Designing a nanobody against a Campylobacter RelE/ParE family toxin

The target is a type II toxin-antitoxin system RelE/ParE family toxin from an unclassified Campylobacter.

Target sequence: MRKITYNSRFESEILGIVEFIARRDGFARAEKLYNEIYAKIAKIPYMPFAYRLDPMANDKNTRDLIYKGFVVPFYISSDKIEILGIYKANLWSGGQNYDMP

Starting nanobody, numbered sequentially along the chain: QVQLQESGGGLVQTGGSLRLSCKASGRTSNILLTAWSRQAPGKQREFVASIGSRGGRTYYSGSVKGRFTVSRDNAKETVYLQMNDLKPEDSAVYYCAAFGRPSSEYIGENNSYWGRGTQVTVSS

Folding the sequences together gives this model.
């Protein structure tokens, strides 16, 4: 199976999300989300091409994990899965139906 | 796996200062973020401050901004919370937490760690 690597952009972005949720909703919810996202990422190497194509990328090796309104783009190489970032889905990010008010 | 131990709590008068320490041990290179929270009797645990292991970026709750400073000493694997201009409302058990990256060597779901807490009491 391909090995997972984490881009520093992803690590910075997920920490920002954790800090935001911890301030708003408490540490328990932040901790749960943090661990759930990493658990979902760990499943990517089983069937990496089953994930949808990233609509912002022009290649078939860039795919999205979508979880609880978060989008986690990743790149599939011959021996690795590189996790590129994480962001909250909205109109400009694509990938999900509207979750706007 | 990471272990965290807080210290430096105690009794202090209003307007005084304390410095809390959060000593990390174990696989500390996996730590991405260390955060302080507090819980007063009858209240929900609330966020106080956080510091990233890279870049050193910091965040503060509105109630402590300008009075508290979070910092890191990498040589000692210790995160500090310098608390100045203390108020009775700051009385609480203070906890540190760490959020770490997963490791292929350790098969666990939980990548967050907590200390046991240290009591801060501010008398009027």

All structures and outcomes here are computed predictions, untested by experiment.

1. The binder takes L33R in CDR1 and R54Y in CDR2. L33 rests against target L15 and E19, and R54 forms a salt bridge with target E11. The pair is predicted to weaken binding greatly. The binder can no longer be placed reliably, so any reason is a guess: a charge lands beside a nonpolar target residue, and a salt bridge is removed.

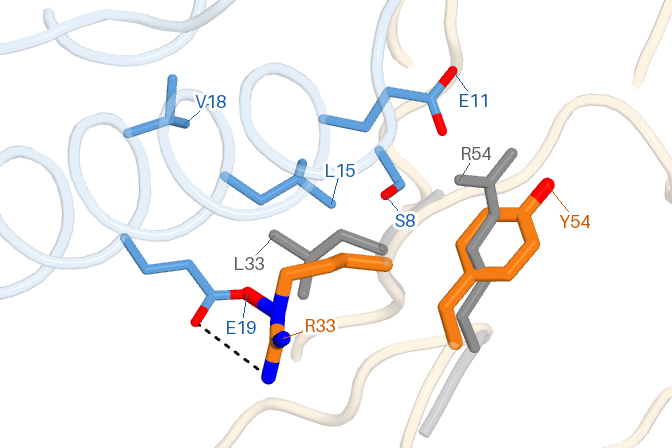
L33R and R54Y near target E11, L15 and E19, with old side chains gray, new ones orange and target residues blue. Throughout, dashed lines are the polar contacts of just the one model drawn; the discussion ignores those that don't recur across predictions.

2. G55S changes a CDR2 residue with no lasting target contact, and P102V replaces a CDR3 proline touching target Y6 and Y38. I'd call this a loser for predicted binding. S55 still makes no steady contact, while V102 keeps Y38 but loses Y6. That loss may matter, as may giving up glycine's flexibility.

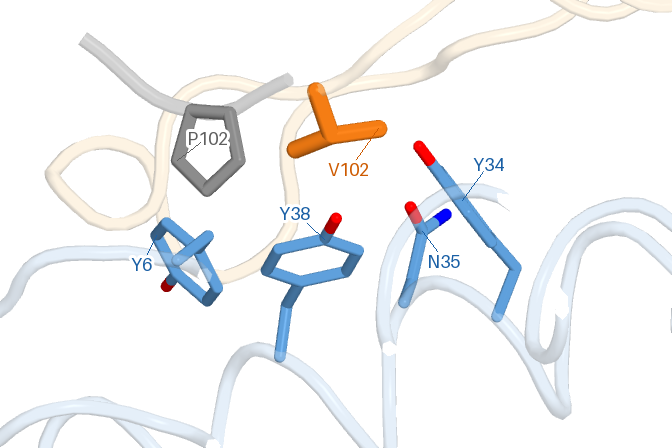
P102V beside target Y6, Y34 and Y38.

3. Y59N replaces a CDR2 tyrosine lying against target E19, and R101F replaces a CDR3 arginine paired with target E11. Carrying both, the binder forms a weaker modelled interaction than the starting design. N59 keeps E19 and hydrogen bonds to target R23, while F101 touches target Y6, E11 and Y38. These contacts probably don't repay the lost salt bridge.

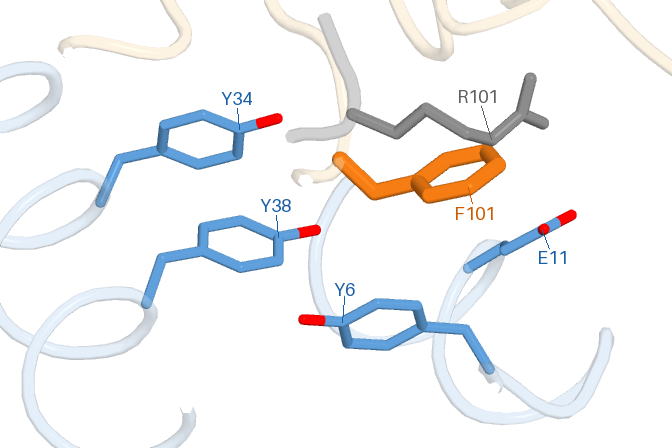
R101F among target Y6, E11 and Y38.

4. G100L and S112A both fall in CDR3. The G100 backbone hydrogen bonds to target Y34, and S112 touches and hydrogen bonds to target E31. The variant shows better predicted binding and becomes the best design so far. L100 keeps the backbone bond, A112 still touches E31, and binder N111 gains a hydrogen bond to target N35. Leucine may steady the loop, but either change could be responsible.

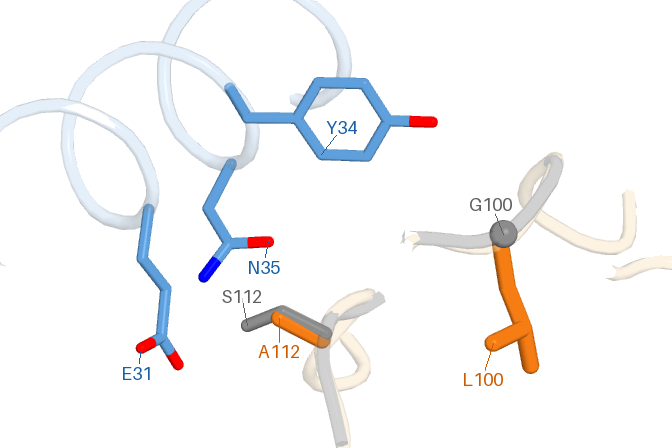
S112A and G100L with target E31, Y34 and N35.

5. L32V shortens a CDR1 residue touching target E11 and L15. N111D alters an asparagine that leans on target Y34 and bonds to target N35 through backbone and side chain. The call on predicted binding is strongly unfavorable, and no dependable complex emerges. Aspartate lacks asparagine's side-chain hydrogen bond donor and brings negative charge to an acidic surface, though valine's shorter reach could also hurt.

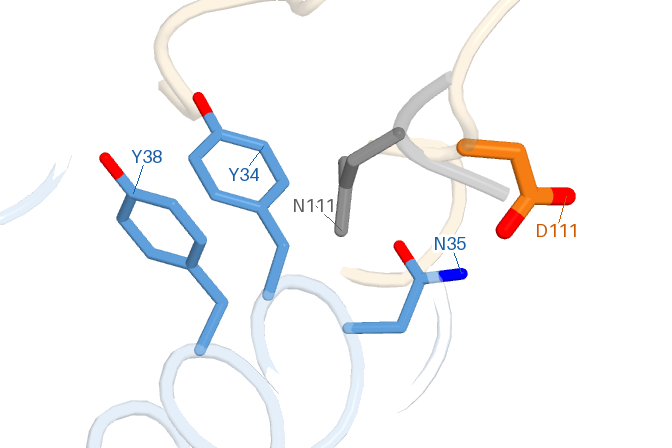
N111D, laid onto the earlier design's pose, near target Y34, N35 and Y38.

6. R101N replaces the arginine paired with target E11, and A112R enlarges the alanine against target E31. Together they sharply weaken predicted binding. The binding geometry is too uncertain to read, but I suspect the missing salt bridge, crowding at binder position 112, or both.

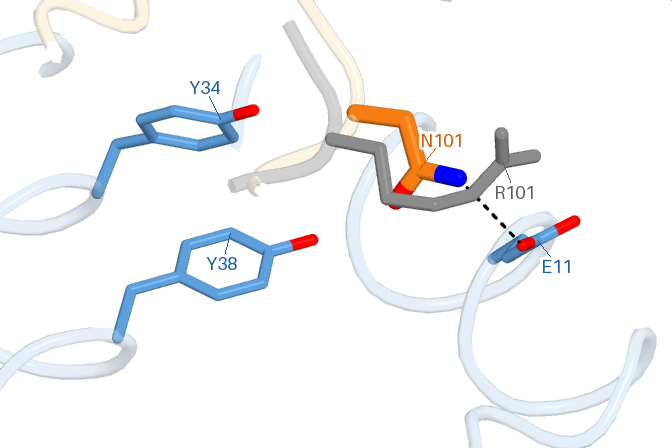
R101N with target E11, Y34 and Y38.

7. L33Y puts a ring where leucine meets target L15 and E19, and N111E replaces the asparagine holding target Y34 and N35. I'd call this a heavy loser for predicted binding. No trustworthy placement results. Tyrosine may be too bulky against the target helix, and glutamate would share aspartate's drawbacks.

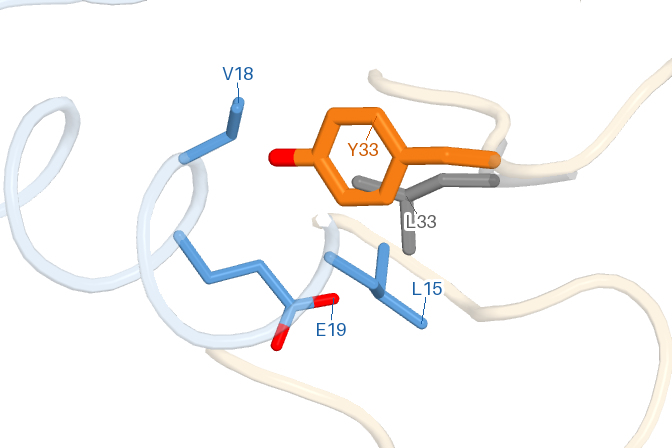
L33Y beside target L15, V18 and E19.

8. L32I reshapes the leucine touching target E11 and L15, and A112S restores serine against target E31. With these, the modelled interaction is weaker than that of design 4, the best design so far. I32 touches target Y34 instead, S112 regains its E31 hydrogen bond, and binder R57 loses a salt bridge to target E19. The regained bond apparently doesn't cover the losses.

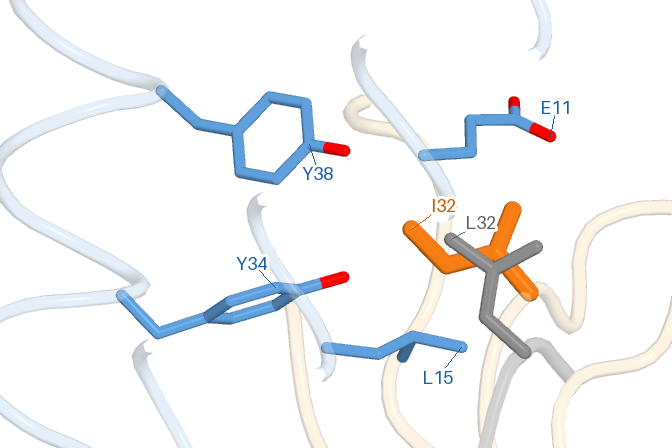
L32I among target E11, L15 and Y34.

9. N110Q lengthens a CDR3 residue that only grazes target E31 and N35, while N111H replaces its neighbor on target Y34 and N35. This variant shows poorer predicted binding. Q110 finds no stable partner, and H111 lies against target Y34 and Y38 without bonding to N35. The missing hydrogen bonds are the likely cost.

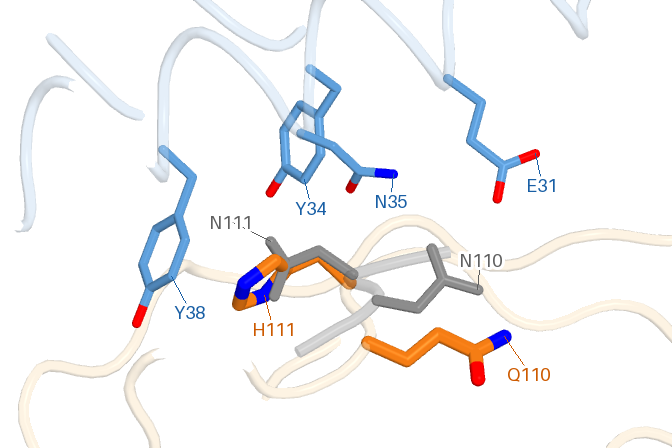
N111H and N110Q near target E31, Y34, N35 and Y38.

10. R57K changes the CDR2 arginine paired with target E19, and P102L replaces the proline on target Y38. For computed binding, the verdict is unfavorable. L102 reaches target Y6, F10, Y34 and Y38, but K57 lets go of E19 and binder N111 loses its backbone bond to target N35. Leucine may buy its extra packing by displacing the loop.

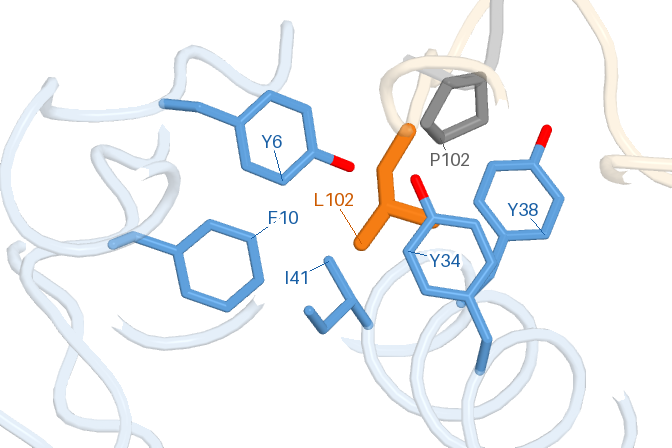
P102L among target Y6, F10, Y34 and Y38.

11. S50G removes a CDR2 hydroxyl bonded to target E19, and F99H replaces a CDR3 ring nestled among target V18, F27, E31 and Y34. The changes are expected to weaken binding severely. No reliable arrangement is found. Histidine is plausibly too polar for this mostly hydrophobic patch, and losing the hydroxyl may add to the damage.

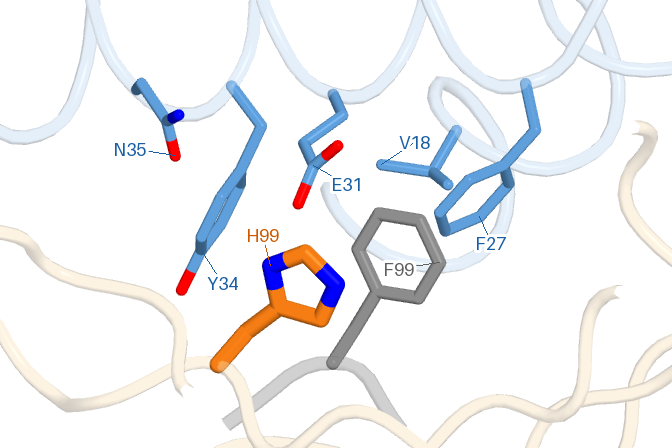
F99H with target V18, F27, E31 and Y34.

12. F99L changes that same ring, and P102V replaces the proline on target Y38. I'd call this a winner for predicted binding, and both changes carry forward. L99 keeps target V18, F27 and Y34 but leaves E31, while V102 and binder L32 both gain Y34. Nonpolar packing around Y34 may explain it. P102V also appears in losing design 2, so it isn't a sure gain alone.

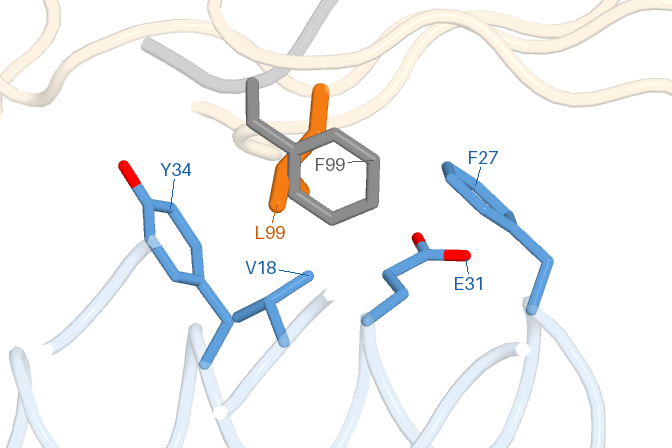
F99L with target V18, F27, E31 and Y34.

13. L32I and A112S return on this new background, where L32 touches target L15 and Y34, and A112 touches target F27 and E31. The modelled interaction is weaker than that of design 12. I32 loses L15, and S112 trades F27 for a hydrogen bond to E31. The nonpolar contacts seem worth more than that bond.

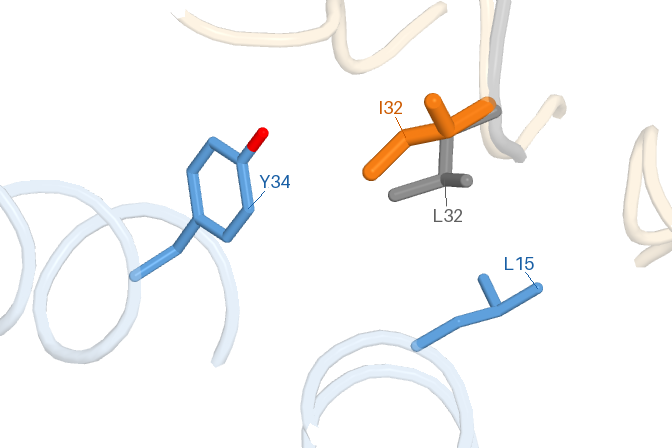
L32I beside target L15 and Y34.

14. L32I, again at the leucine on target L15 and Y34, now comes with E105A, at a CDR3 glutamate without a steady target partner. The variant shows better predicted binding and becomes the best design so far. I32 keeps both contacts, A105 stays uninvolved, and binder R101 regains its salt bridge to target E11. Removing a negative charge may suit this acidic target. The comparison with design 13 also casts suspicion on S112, without proving it.

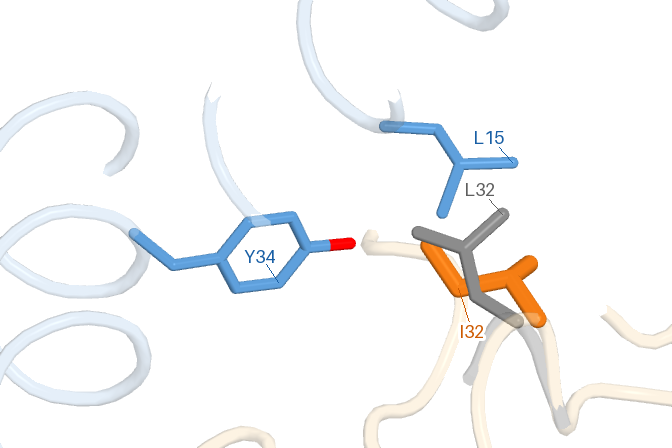
L32I with target L15 and Y34.

15. S104L changes a CDR3 serine with no regular target contact, and N110R replaces an asparagine now hydrogen bonded to target N35. The call on predicted binding is unfavorable. L104 reaches target Y6, but R110 holds nothing steadily, and binder I32, F47 and L99 lose target L15, A22 and V18, respectively. The binder seems to shift away from that helix.

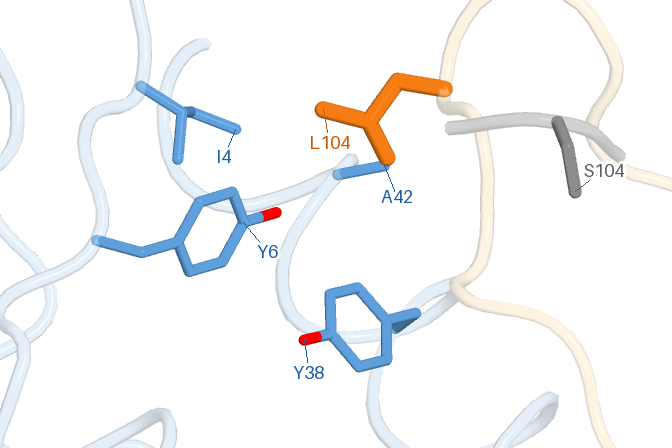
S104L, with the old binder laid onto the new pose, near target I4, Y6 and Y38.

16. L33F enlarges the leucine on target E19, and N110R again replaces the asparagine bonded to target N35. The pair greatly weakens predicted binding. F33 touches target V18, E19, A22 and F27, and R110 forms a salt bridge with target E31, yet binder L100 and N111 lose their hold on target Y34. The larger side chains may pry CDR3 out of place.

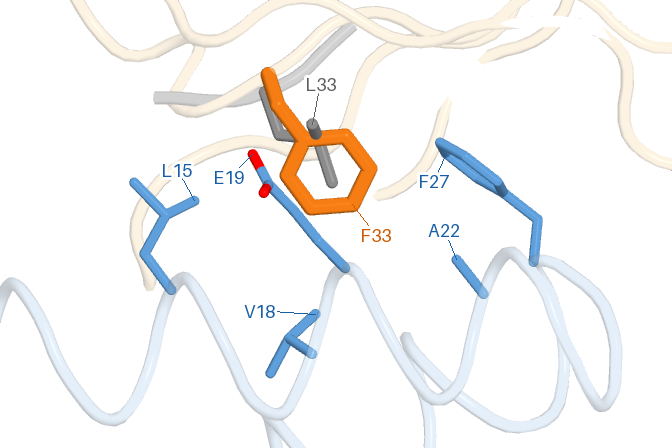
L33F among target V18, E19, A22 and F27.

The best overall is design 14, predicted to bind far better than the start, with a confidently modelled interface. It carries L32I, F99L, G100L, P102V, E105A and S112A.

Final sequence: QVQLQESGGGLVQTGGSLRLSCKASGRTSNIILTAWSRQAPGKQREFVASIGSRGGRTYYSGSVKGRFTVSRDNAKETVYLQMNDLKPEDSAVYYCAALLRVSSAYIGENNAYWGRGTQVTVSS

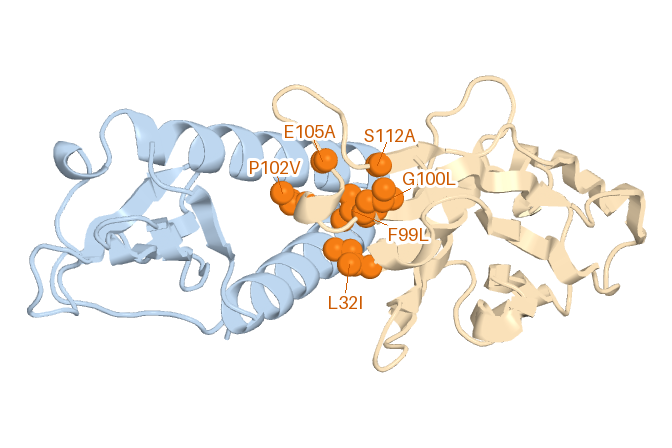
The whole final complex, with the target pale blue, the binder pale orange and side chains that differ from the start as orange spheres.

So what does this target want? The changes all come in pairs, so individual preferences are inferences. The predictions favor medium aliphatic side chains at binder positions 32, 99 and 102, covering target L15, V18, F27, Y34 and Y38. They also favor leucine at binder 33, alanine at 112, and leucine at 100, whose backbone bonds to target Y34.

Around that core, they favor keeping the polar partners: binder R57 and R101 for target E19 and E11, binder N110 and N111 for target N35, and binder W114 for target E31. The aromatic binder residues F47 and Y59 cover target R23.

The predictions disfavor designs with bulky residues at binder 33 or 112, acids at 111, histidine at 99 or arginine at 110. They also argue against chasing extra packing when it costs an existing salt bridge or the bonds to target Y34 and N35.